Student: What surface does this binder cover?

Tutor: A mostly helical patch on a Fis family transcriptional regulator from Burkholderia, where leucines and a loop tyrosine lie among polar side chains. The binder is a helical minibinder of 72 residues. All structures and binding outcomes here come from computation, not experiment.

Student: The target sequence is: MLLPLPAAVAQTASLQNHLALETLRHGYGASTQVSFLFRAVFLTYLLRDRVKDCCGIETFRNAEAALYRCTRRAADDGVWLLPEADIHDLMLILAVHDRQLASVPTHAHDAARATVLRYATGNEPSPIPQADANIPAPGG

The starting binder is: MLRERLRREFREAKREAFDYLKKNGNPEEAEAIFSFLEDIYEKALKNPETSDEDLEAFTERYVRILRRFLRR

Structure prediction before any mutation:
């Protein structure tokens, strides 16, 4: 079995994610923090079957929607803020992702990162399946 | 005196995490993270709406993240 990430690599990623969330909670962030959280949400989703007790699909959809709302709010009024109502699902995802960072083999992380990059540079909207098409999707 | 203590506590936790990540991880990522943290703390200090109580809570949350991270 291939080894998980080196401890310092996993710790750096976890630190970046938790710092991004805390900073947006206070309204001191920027687009960079939202991008870190989009990446964390997508990686957690792509690796969801690699750990037990991962979040359900609605947790991922809620987190993605919260990040789009944060981006729209910033576009409208210049403030990169995640309100308290939007924090819980992101906290759940980051806790799951911390378990993935600690235990999932490096090659699986690399494949998931490559997939996220393809979404970020391609025309595909998101790896997370959208809800019913008759219900308006969050921006993006 | 309160703000000086909070600033020292923040700098100490930041230095501990930085030294660990620079030695054991990617130095460029460590530099980026801790440059970002310095910028954010300065924003909080310069915000005229930040009370001493706000800064204390702010400092405690960031220090907790940094120190809990290192105890793994």
């Amino acid at each position: 079995m291939l080894l998980p990430l080196p401890a310092a690599v996993a710790q750096t990623a976890s630190l970046q994610n938790h710092l991004a969330l805390e900073t947006l909670r206070h309204g001191y962030g920027a687009s960079t923090q939202v991008s870190f959280l989009f990446r964390a949400v997508f990686l957690t989703y792509l690796l969801r079957d690699r750990v037990k007790d991962c979040c359900g699909i609605e947790t991922f959809r809620n987190a993605e929607a919260a990040l789009y709302r944060c981006t729209r709010r910033a576009a409208d009024d210049g403030v990169w803020l995640l309100p308290e109502a939007d924090i819980h699902d992101l906290m759940l995802i980051l806790a799951v992702h911390d378990r993935q960072l600690a235990s999932v083999p490096t090659h699986a992380h690399d494949a998931a990162r490559a997939t996220v990059l393809r979404y970020a540079t391609g025309n595909e909207p998101s790896p997370i399946p959208q809800a019913d098409a008759n219900i308006p999707a969050p921006g993006g | 005196m309160l703000r000086e203590r909070l600033r020292r506590e923040f700098r100490e936790a930041k230095r501990e995490a930085f030294d660990y990540l620079k030695k054991n991880g990617n130095p460029e990522e460590a530099e980026a993270i801790f440059s970002f943290l310095e910028d954010i703390y300065e924003k909080a200090l310069k915000n005229p709406e930040t009370s001493d109580e706000d800064l204390e809570a702010f400092t405690e949350r960031y220090v907790r993240i940094l120190r809990r991270f290192l105890r793994r």

Each round mutates the template, meaning the best binder so far. In the binder, helix 1 Leu21 touches target Thr12, and loop Asn47 hydrogen-bonds to target Tyr28. Compared with the template, do Leu21→Phe and Asn47→Gln improve binding?

Tutor: No, predicted binding is on a par, so the template stays. Phe21 spreads across target Gln11, Thr12 and Leu15, while Gln47 loses the hydrogen bond. Gain and loss may cancel.

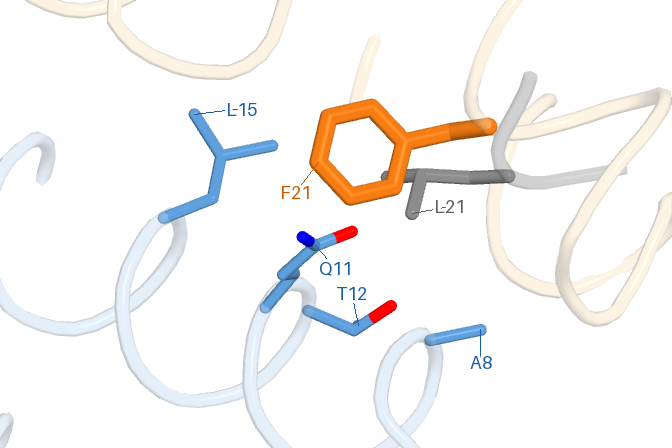
Leu21→Phe beside target Gln11, Thr12 and Leu15, with the old side chain gray, the new orange and target residues blue. Each close-up shows one of several predicted models, with close polar atoms joined by dashes; the description keeps to bonds found in a majority of the models.

Student: On helix 3, Arg61 forms a salt bridge with target Glu22, and Ile65 contacts target His18, Leu19 and Glu22. Would Arg61→Gln with Ile65→Ala be worth keeping?

Tutor: No, predicted binding declines sharply. No reliable pose emerges, but removing both a charge and hydrophobic bulk plausibly undermines this helix's hold.

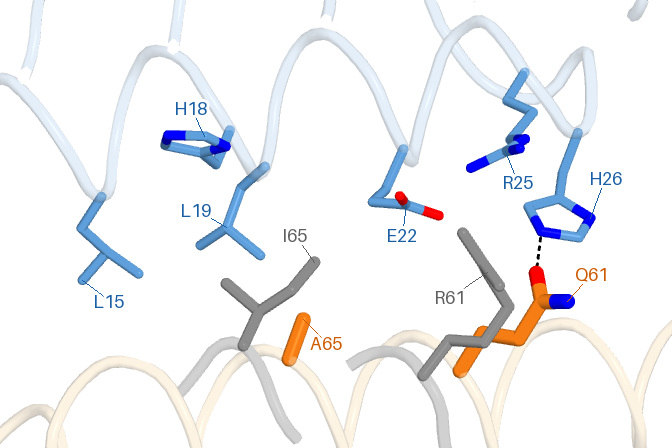
Arg61→Gln and Ile65→Ala near target His18, Leu19 and Glu22.

Student: Helix 2 Lys43 rests against target Tyr28, which loop Thr50 only grazes. Is binding impaired by Lys43→Arg and Thr50→Ile?

Tutor: Not at all; it's predicted to be enhanced, and this becomes the template. Arg43 keeps the contact and hydrogen-bonds to that tyrosine's backbone, while Ile50 makes no lasting contact. Arginine's longer reach may help, though neither mutation is tested alone.

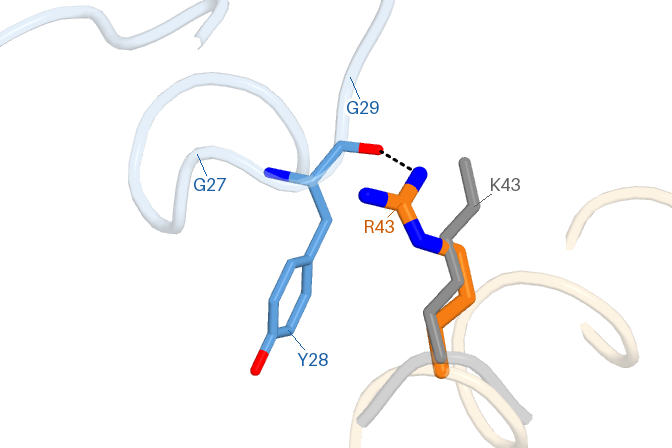
Lys43→Arg beside target Gly27, Tyr28 and Gly29.

Student: On helix 1, Tyr20 hydrogen-bonds to target Gln11, and Asn24 brushes target Ala8. Do Tyr20→Phe and Asn24→Gln improve binding?

Tutor: No, they make predicted binding much worse. Gln24 settles against Ala8, and Phe20 still touches Gln11 but lacks the hydroxyl to bond with it. That hydrogen bond may matter more than the added packing.

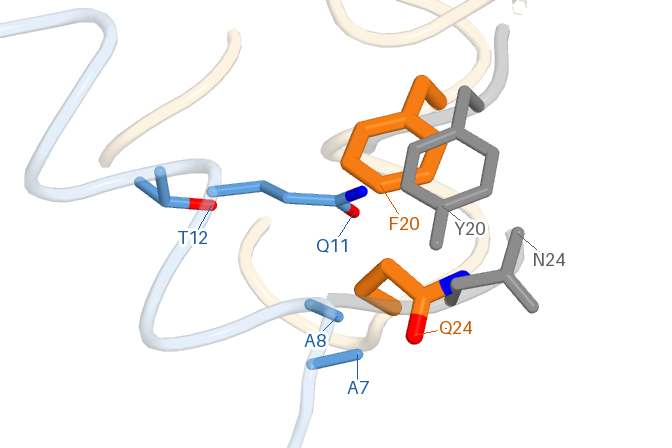
Tyr20→Phe and Asn24→Gln near target Ala8 and Gln11.

Student: Tyr20 bonds to target Gln11, and Arg43 to the backbone of target Tyr28. Tell me whether Tyr20→Glu with Arg43→His gains or loses affinity.

Tutor: It loses a great deal of predicted affinity. The binder's placement is uncertain, so it is only a guess that the shorter side chains miss their partners.

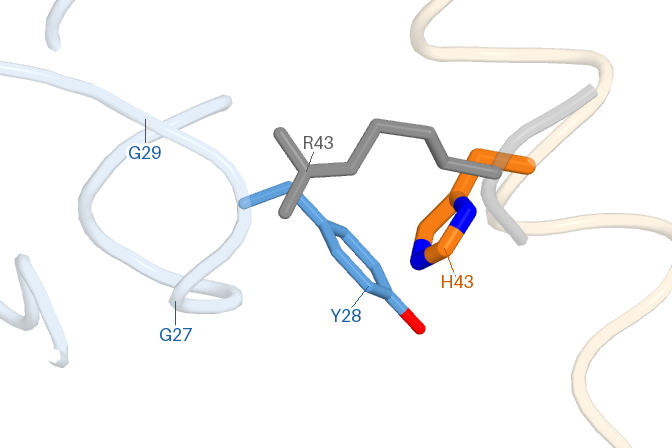
Arg43→His near target Gly27, Tyr28 and Gly29.

Student: Helix 3 Phe58 lies against target His26 and Tyr28, the latter also Arg43's partner. Does the version with Arg43→Phe and Phe58→Ile bind better than the template?

Tutor: No, modelled binding falls steeply. Phe43 touches Tyr28 without the backbone bond, and Ile58 retains only His26. A broad ring at position 58 may be needed to span both, although either mutation could contribute.

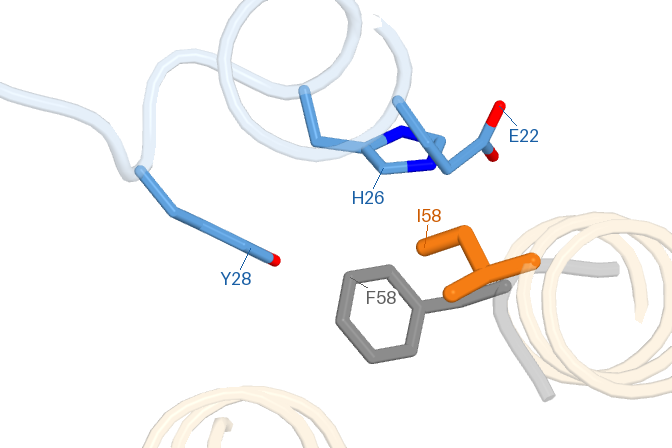
Phe58→Ile beside target His26 and Tyr28.

Student: Loop Gly25 skims target Ala8. Helix 3 Tyr62 contacts target Leu19 and Glu22 and hydrogen-bonds to target Thr23. Are Gly25→Gln and Tyr62→Thr worth adopting?

Tutor: No, computed binding declines greatly. Gln25 bonds to the backbone of target Val9 and touches target Thr12, but Thr62 hardly reaches the target, and binder Arg43 loses its contacts. Lost bulk at 62 or lost glycine flexibility could be responsible.

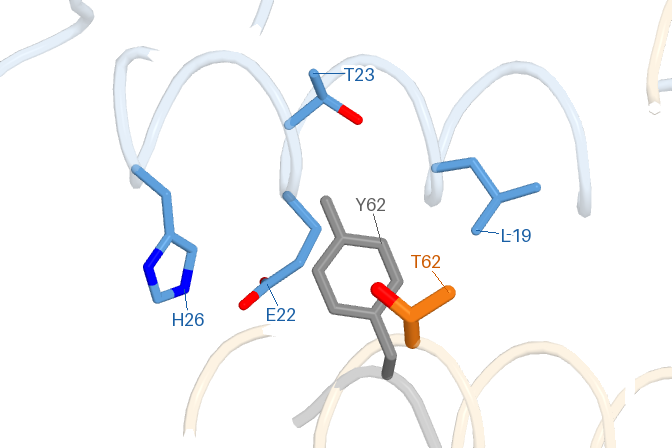
Tyr62→Thr near target Leu19, Glu22 and Thr23.

Student: Helix 2 Phe36 leans on target Thr23 and Gln33, and Tyr62 bonds to that same threonine. Do Phe36→Glu and Tyr62→Leu impair binding?

Tutor: Not at all; predicted binding is enhanced, and both join the template. Glu36 hydrogen-bonds to Gln33, plausibly a better match for that polar amide. Leu62 only grazes target Leu19 and Glu22, so the tyrosine's bonds are dispensable here. Elsewhere, binder Phe34 meets target Leu15, and Ile50 reaches target Tyr28 as Arg43 lets go. The binder may be settling differently, and the credit belongs to the pair.

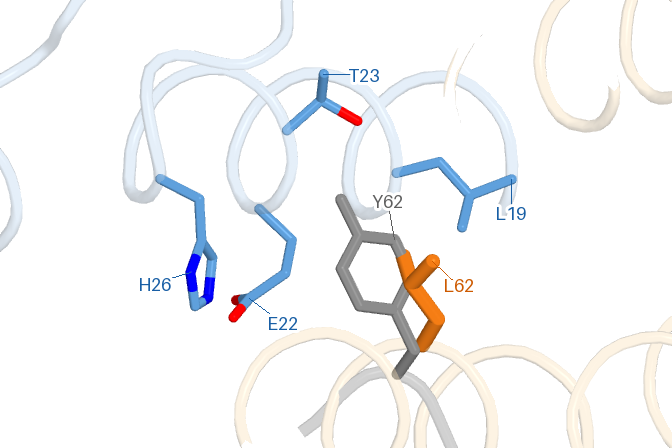
Tyr62→Leu near target Leu19, Glu22 and Thr23.

Student: Asn24 brushes target Ala8, while loop Asn26 has no regular target partner. Do Asn24→Leu and Asn26→Phe improve binding?

Tutor: No, they're predicted to be roughly neutral, and the template stays. Leu24 covers target Ala7 and Ala8, Phe26 scarcely reaches Ala8, and binder Leu66 leaves target Leu15. Extra hydrophobic contact at this edge seems to offer little.

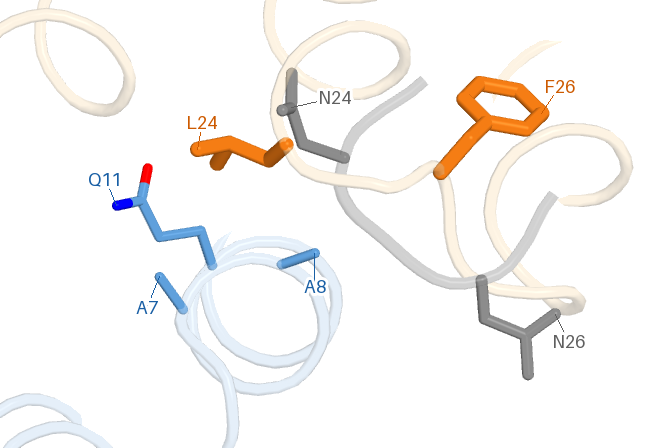
Asn24→Leu and Asn26→Phe near target Ala7 and Ala8.

Student: Tyr20 and Glu36 hydrogen-bond to target Gln11 and Gln33, respectively. Does the variant with Tyr20→Arg and Glu36→Asp gain or lose affinity?

Tutor: It loses predicted affinity. Asp36 keeps the Gln33 bond, whereas Arg20 finds no stable contact. That points toward the missing tyrosine, without clearing the shorter acid.

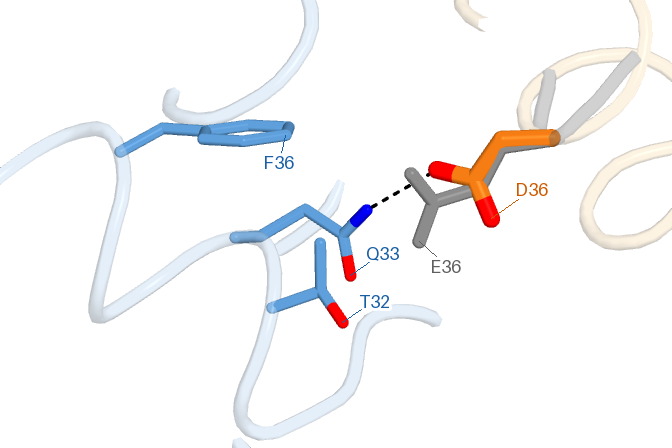
Glu36→Asp beside target Thr32, Gln33 and the target's own Phe36.

Student: Helix 3 Phe69 covers target Gln11, Ser14 and Leu15, and Asn26 remains free of the target. Against the template, is binding improved by Asn26→Phe and Phe69→Tyr?

Tutor: No, predicted binding is about level, so neither is kept. Phe26 stays unengaged, while Tyr69 preserves the packing and hydrogen-bonds to Ser14. That bond may merely repay the cost of taking the hydroxyl out of water.

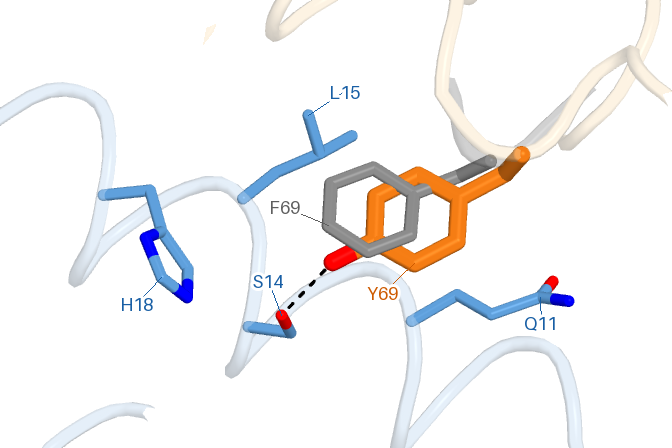
Phe69→Tyr beside target Gln11, Ser14 and Leu15.

Student: On helix 2, Leu37 meets target Leu19, and Ile40 meets target Thr23 and Tyr28. Would Leu37→Val and Ile40→Met be worth keeping?

Tutor: No, expected binding drops heavily. Val37 still touches Leu19, but Met40 holds only Thr23. Smaller valine and flexible methionine probably fit this central patch less snugly.

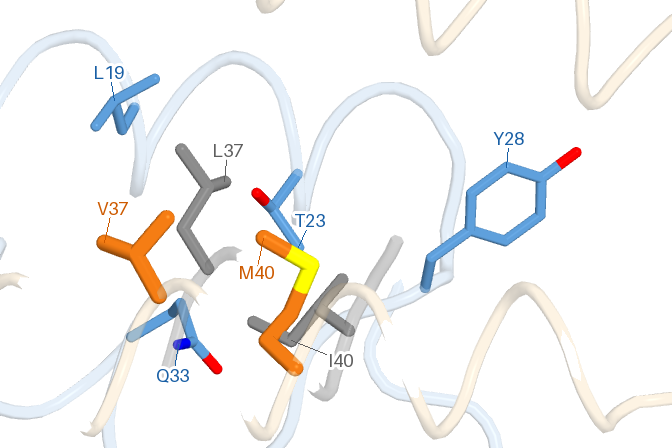
Leu37→Val and Ile40→Met near target Leu19, Thr23 and Tyr28.

Student: Asn24 grazes target Ala8, and Arg61 pairs with target Glu22 while close to the like-charged target Arg25. Is binding impaired by Asn24→Gln and Arg61→Tyr?

Tutor: Yes, it's predicted to be impaired. Gln24 contacts Ala8, and Tyr61 rests on Glu22 without a salt bridge. The lost attraction may outweigh any relief from repulsion.

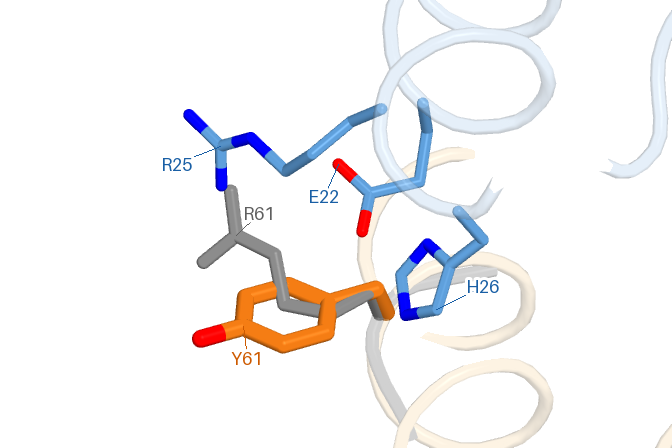
Arg61→Tyr beside target Glu22 and Arg25.

Student: Ile50 touches target Tyr28, and Phe58 now spans target Thr23, His26 and Tyr28. Do Ile50→Phe and Phe58→Met improve binding?

Tutor: No, they make modelled binding far worse. Phe50 maintains its Tyr28 contact, but Met58 keeps only His26. Hydrophobicity without the ring's shape appears insufficient at 58.

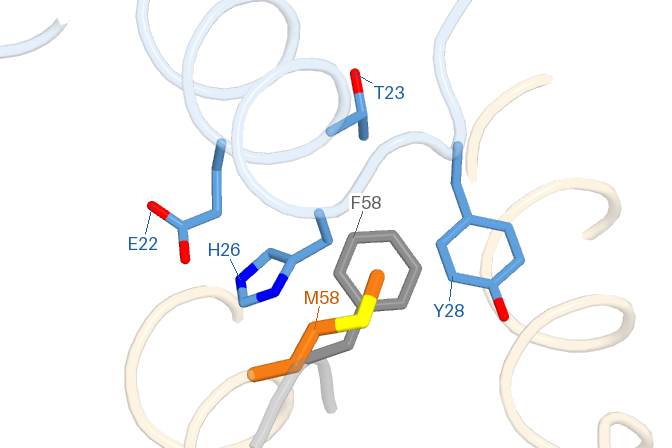
Phe58→Met near target Thr23, His26 and Tyr28.

Student: Gly25 skims target Ala8, and Glu36 bonds to target Gln33. Tell me whether Gly25→Val with Glu36→Gln gains or loses affinity.

Tutor: It loses predicted affinity by a wide margin. Val25 presses on Ala8, while Gln36 drops the hydrogen bond and only brushes target Thr32 and Gln33. A carboxylate may be the better acceptor, and valine may also strain the loop.

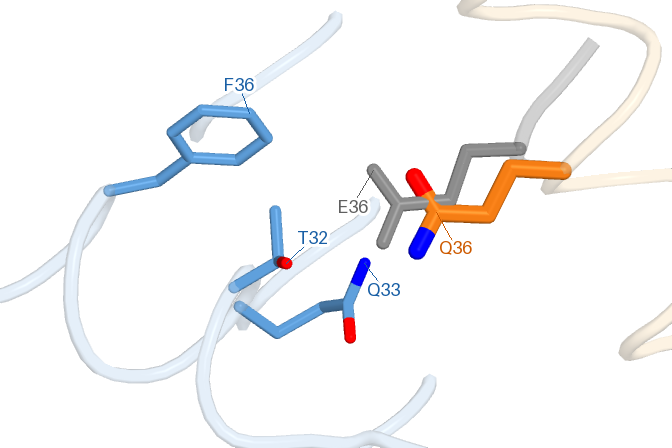
Glu36→Gln beside target Thr32 and Gln33.

Student: Helix 2 Phe34 sits on target Leu15, and Phe58 on target Thr23, His26 and Tyr28. Does the version with Phe34→Leu and Phe58→Thr outbind the template?

Tutor: No, computed binding is much weaker. Leu34 hardly reaches Leu15. Thr58 hydrogen-bonds to His26 but gives up its other partners, and binder Ile50 also leaves Tyr28. The polar bond apparently cannot replace so much packing.

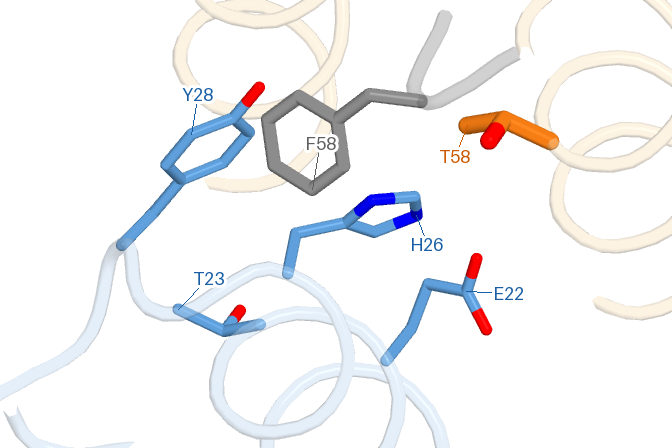
Phe58→Thr near target Thr23, His26 and Tyr28.

Student: Ile40 contacts target Thr23 and Tyr28, while Leu62 lightly touches target Leu19 and Glu22. Would Ile40→Met and Leu62→Lys be worth adopting?

Tutor: No, predicted binding declines severely, with no dependable pose to explain it. Methionine may again fit poorly, or lysine's charge may be costly to bury.

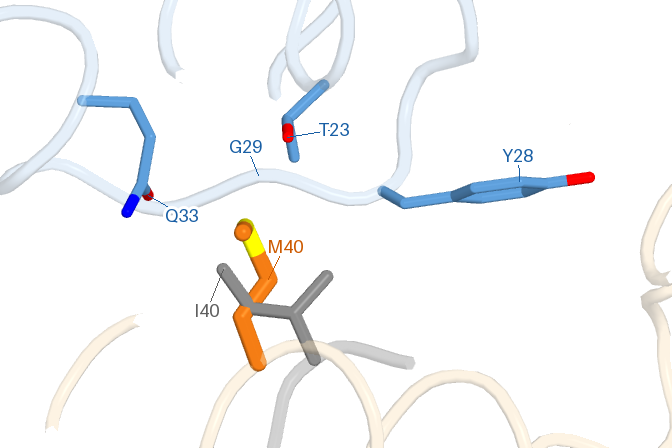
Ile40→Met near target Thr23, Tyr28 and Gln33.

Student: Helix 2 Ala44 lies against target Tyr28, and helix 3 Leu66 against target Leu15. Do Ala44→Tyr and Leu66→Ser impair binding?

Tutor: Yes, predicted binding is greatly impaired. Tyr44 contacts Tyr28 and hydrogen-bonds to target His26, but binder Phe58 loses Tyr28. Ser66 scarcely reaches Leu15, which binder Phe69 also loses. The bulky tyrosine may crowd its neighbors while serine weakens a hydrophobic patch.

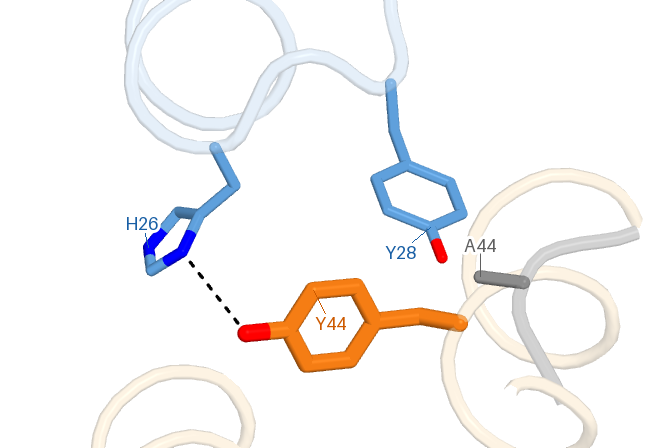
Ala44→Tyr beside target His26 and Tyr28.

Student: Which design is best overall?

Tutor: The round eight template, carrying Phe36→Glu, Lys43→Arg, Thr50→Ile and Tyr62→Leu, is predicted to bind far better than the start. Its sequence is: MLRERLRREFREAKREAFDYLKKNGNPEEAEAIFSELEDIYERALKNPEISDEDLEAFTERLVRILRRFLRR

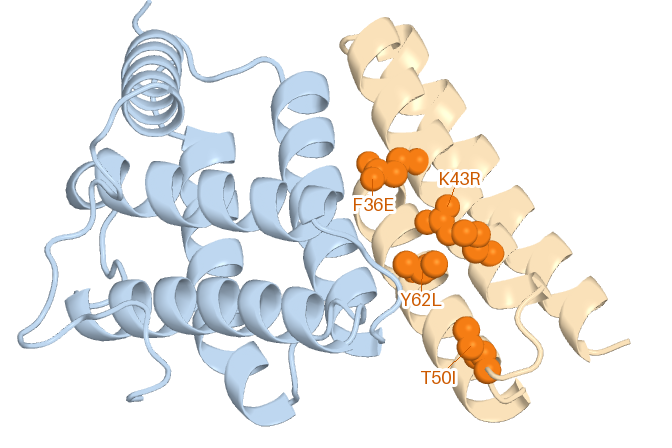
The final complex, with the target pale blue, the binder pale orange and side chains that differ from the start as orange spheres.

Student: What does this target want from a binder?

Tutor: The predictions favor closely fitted hydrophobic contacts bordered by polar partners, though paired mutations make individual roles inferences. Around target Tyr28, they favor aromatic Phe58, branched Ile40 and small Ala44, with Ile50 alongside. Target Leu15 and Leu19 suit nonpolar cover from binder Phe34, Leu37, Ile65, Leu66 and an aromatic ring at 69.

For polar partners, they favor binder Tyr20 at target Gln11, Glu36 at target Gln33, and Arg61 at target Glu22. They disfavor variants that shrink the hydrophobic side chains, remove the ring at 58, replace binder Gly25, or put threonine or lysine at 62. Extra edge contacts bring no predicted gain, nor do new hydrogen bonds that come at the expense of packing around target Tyr28.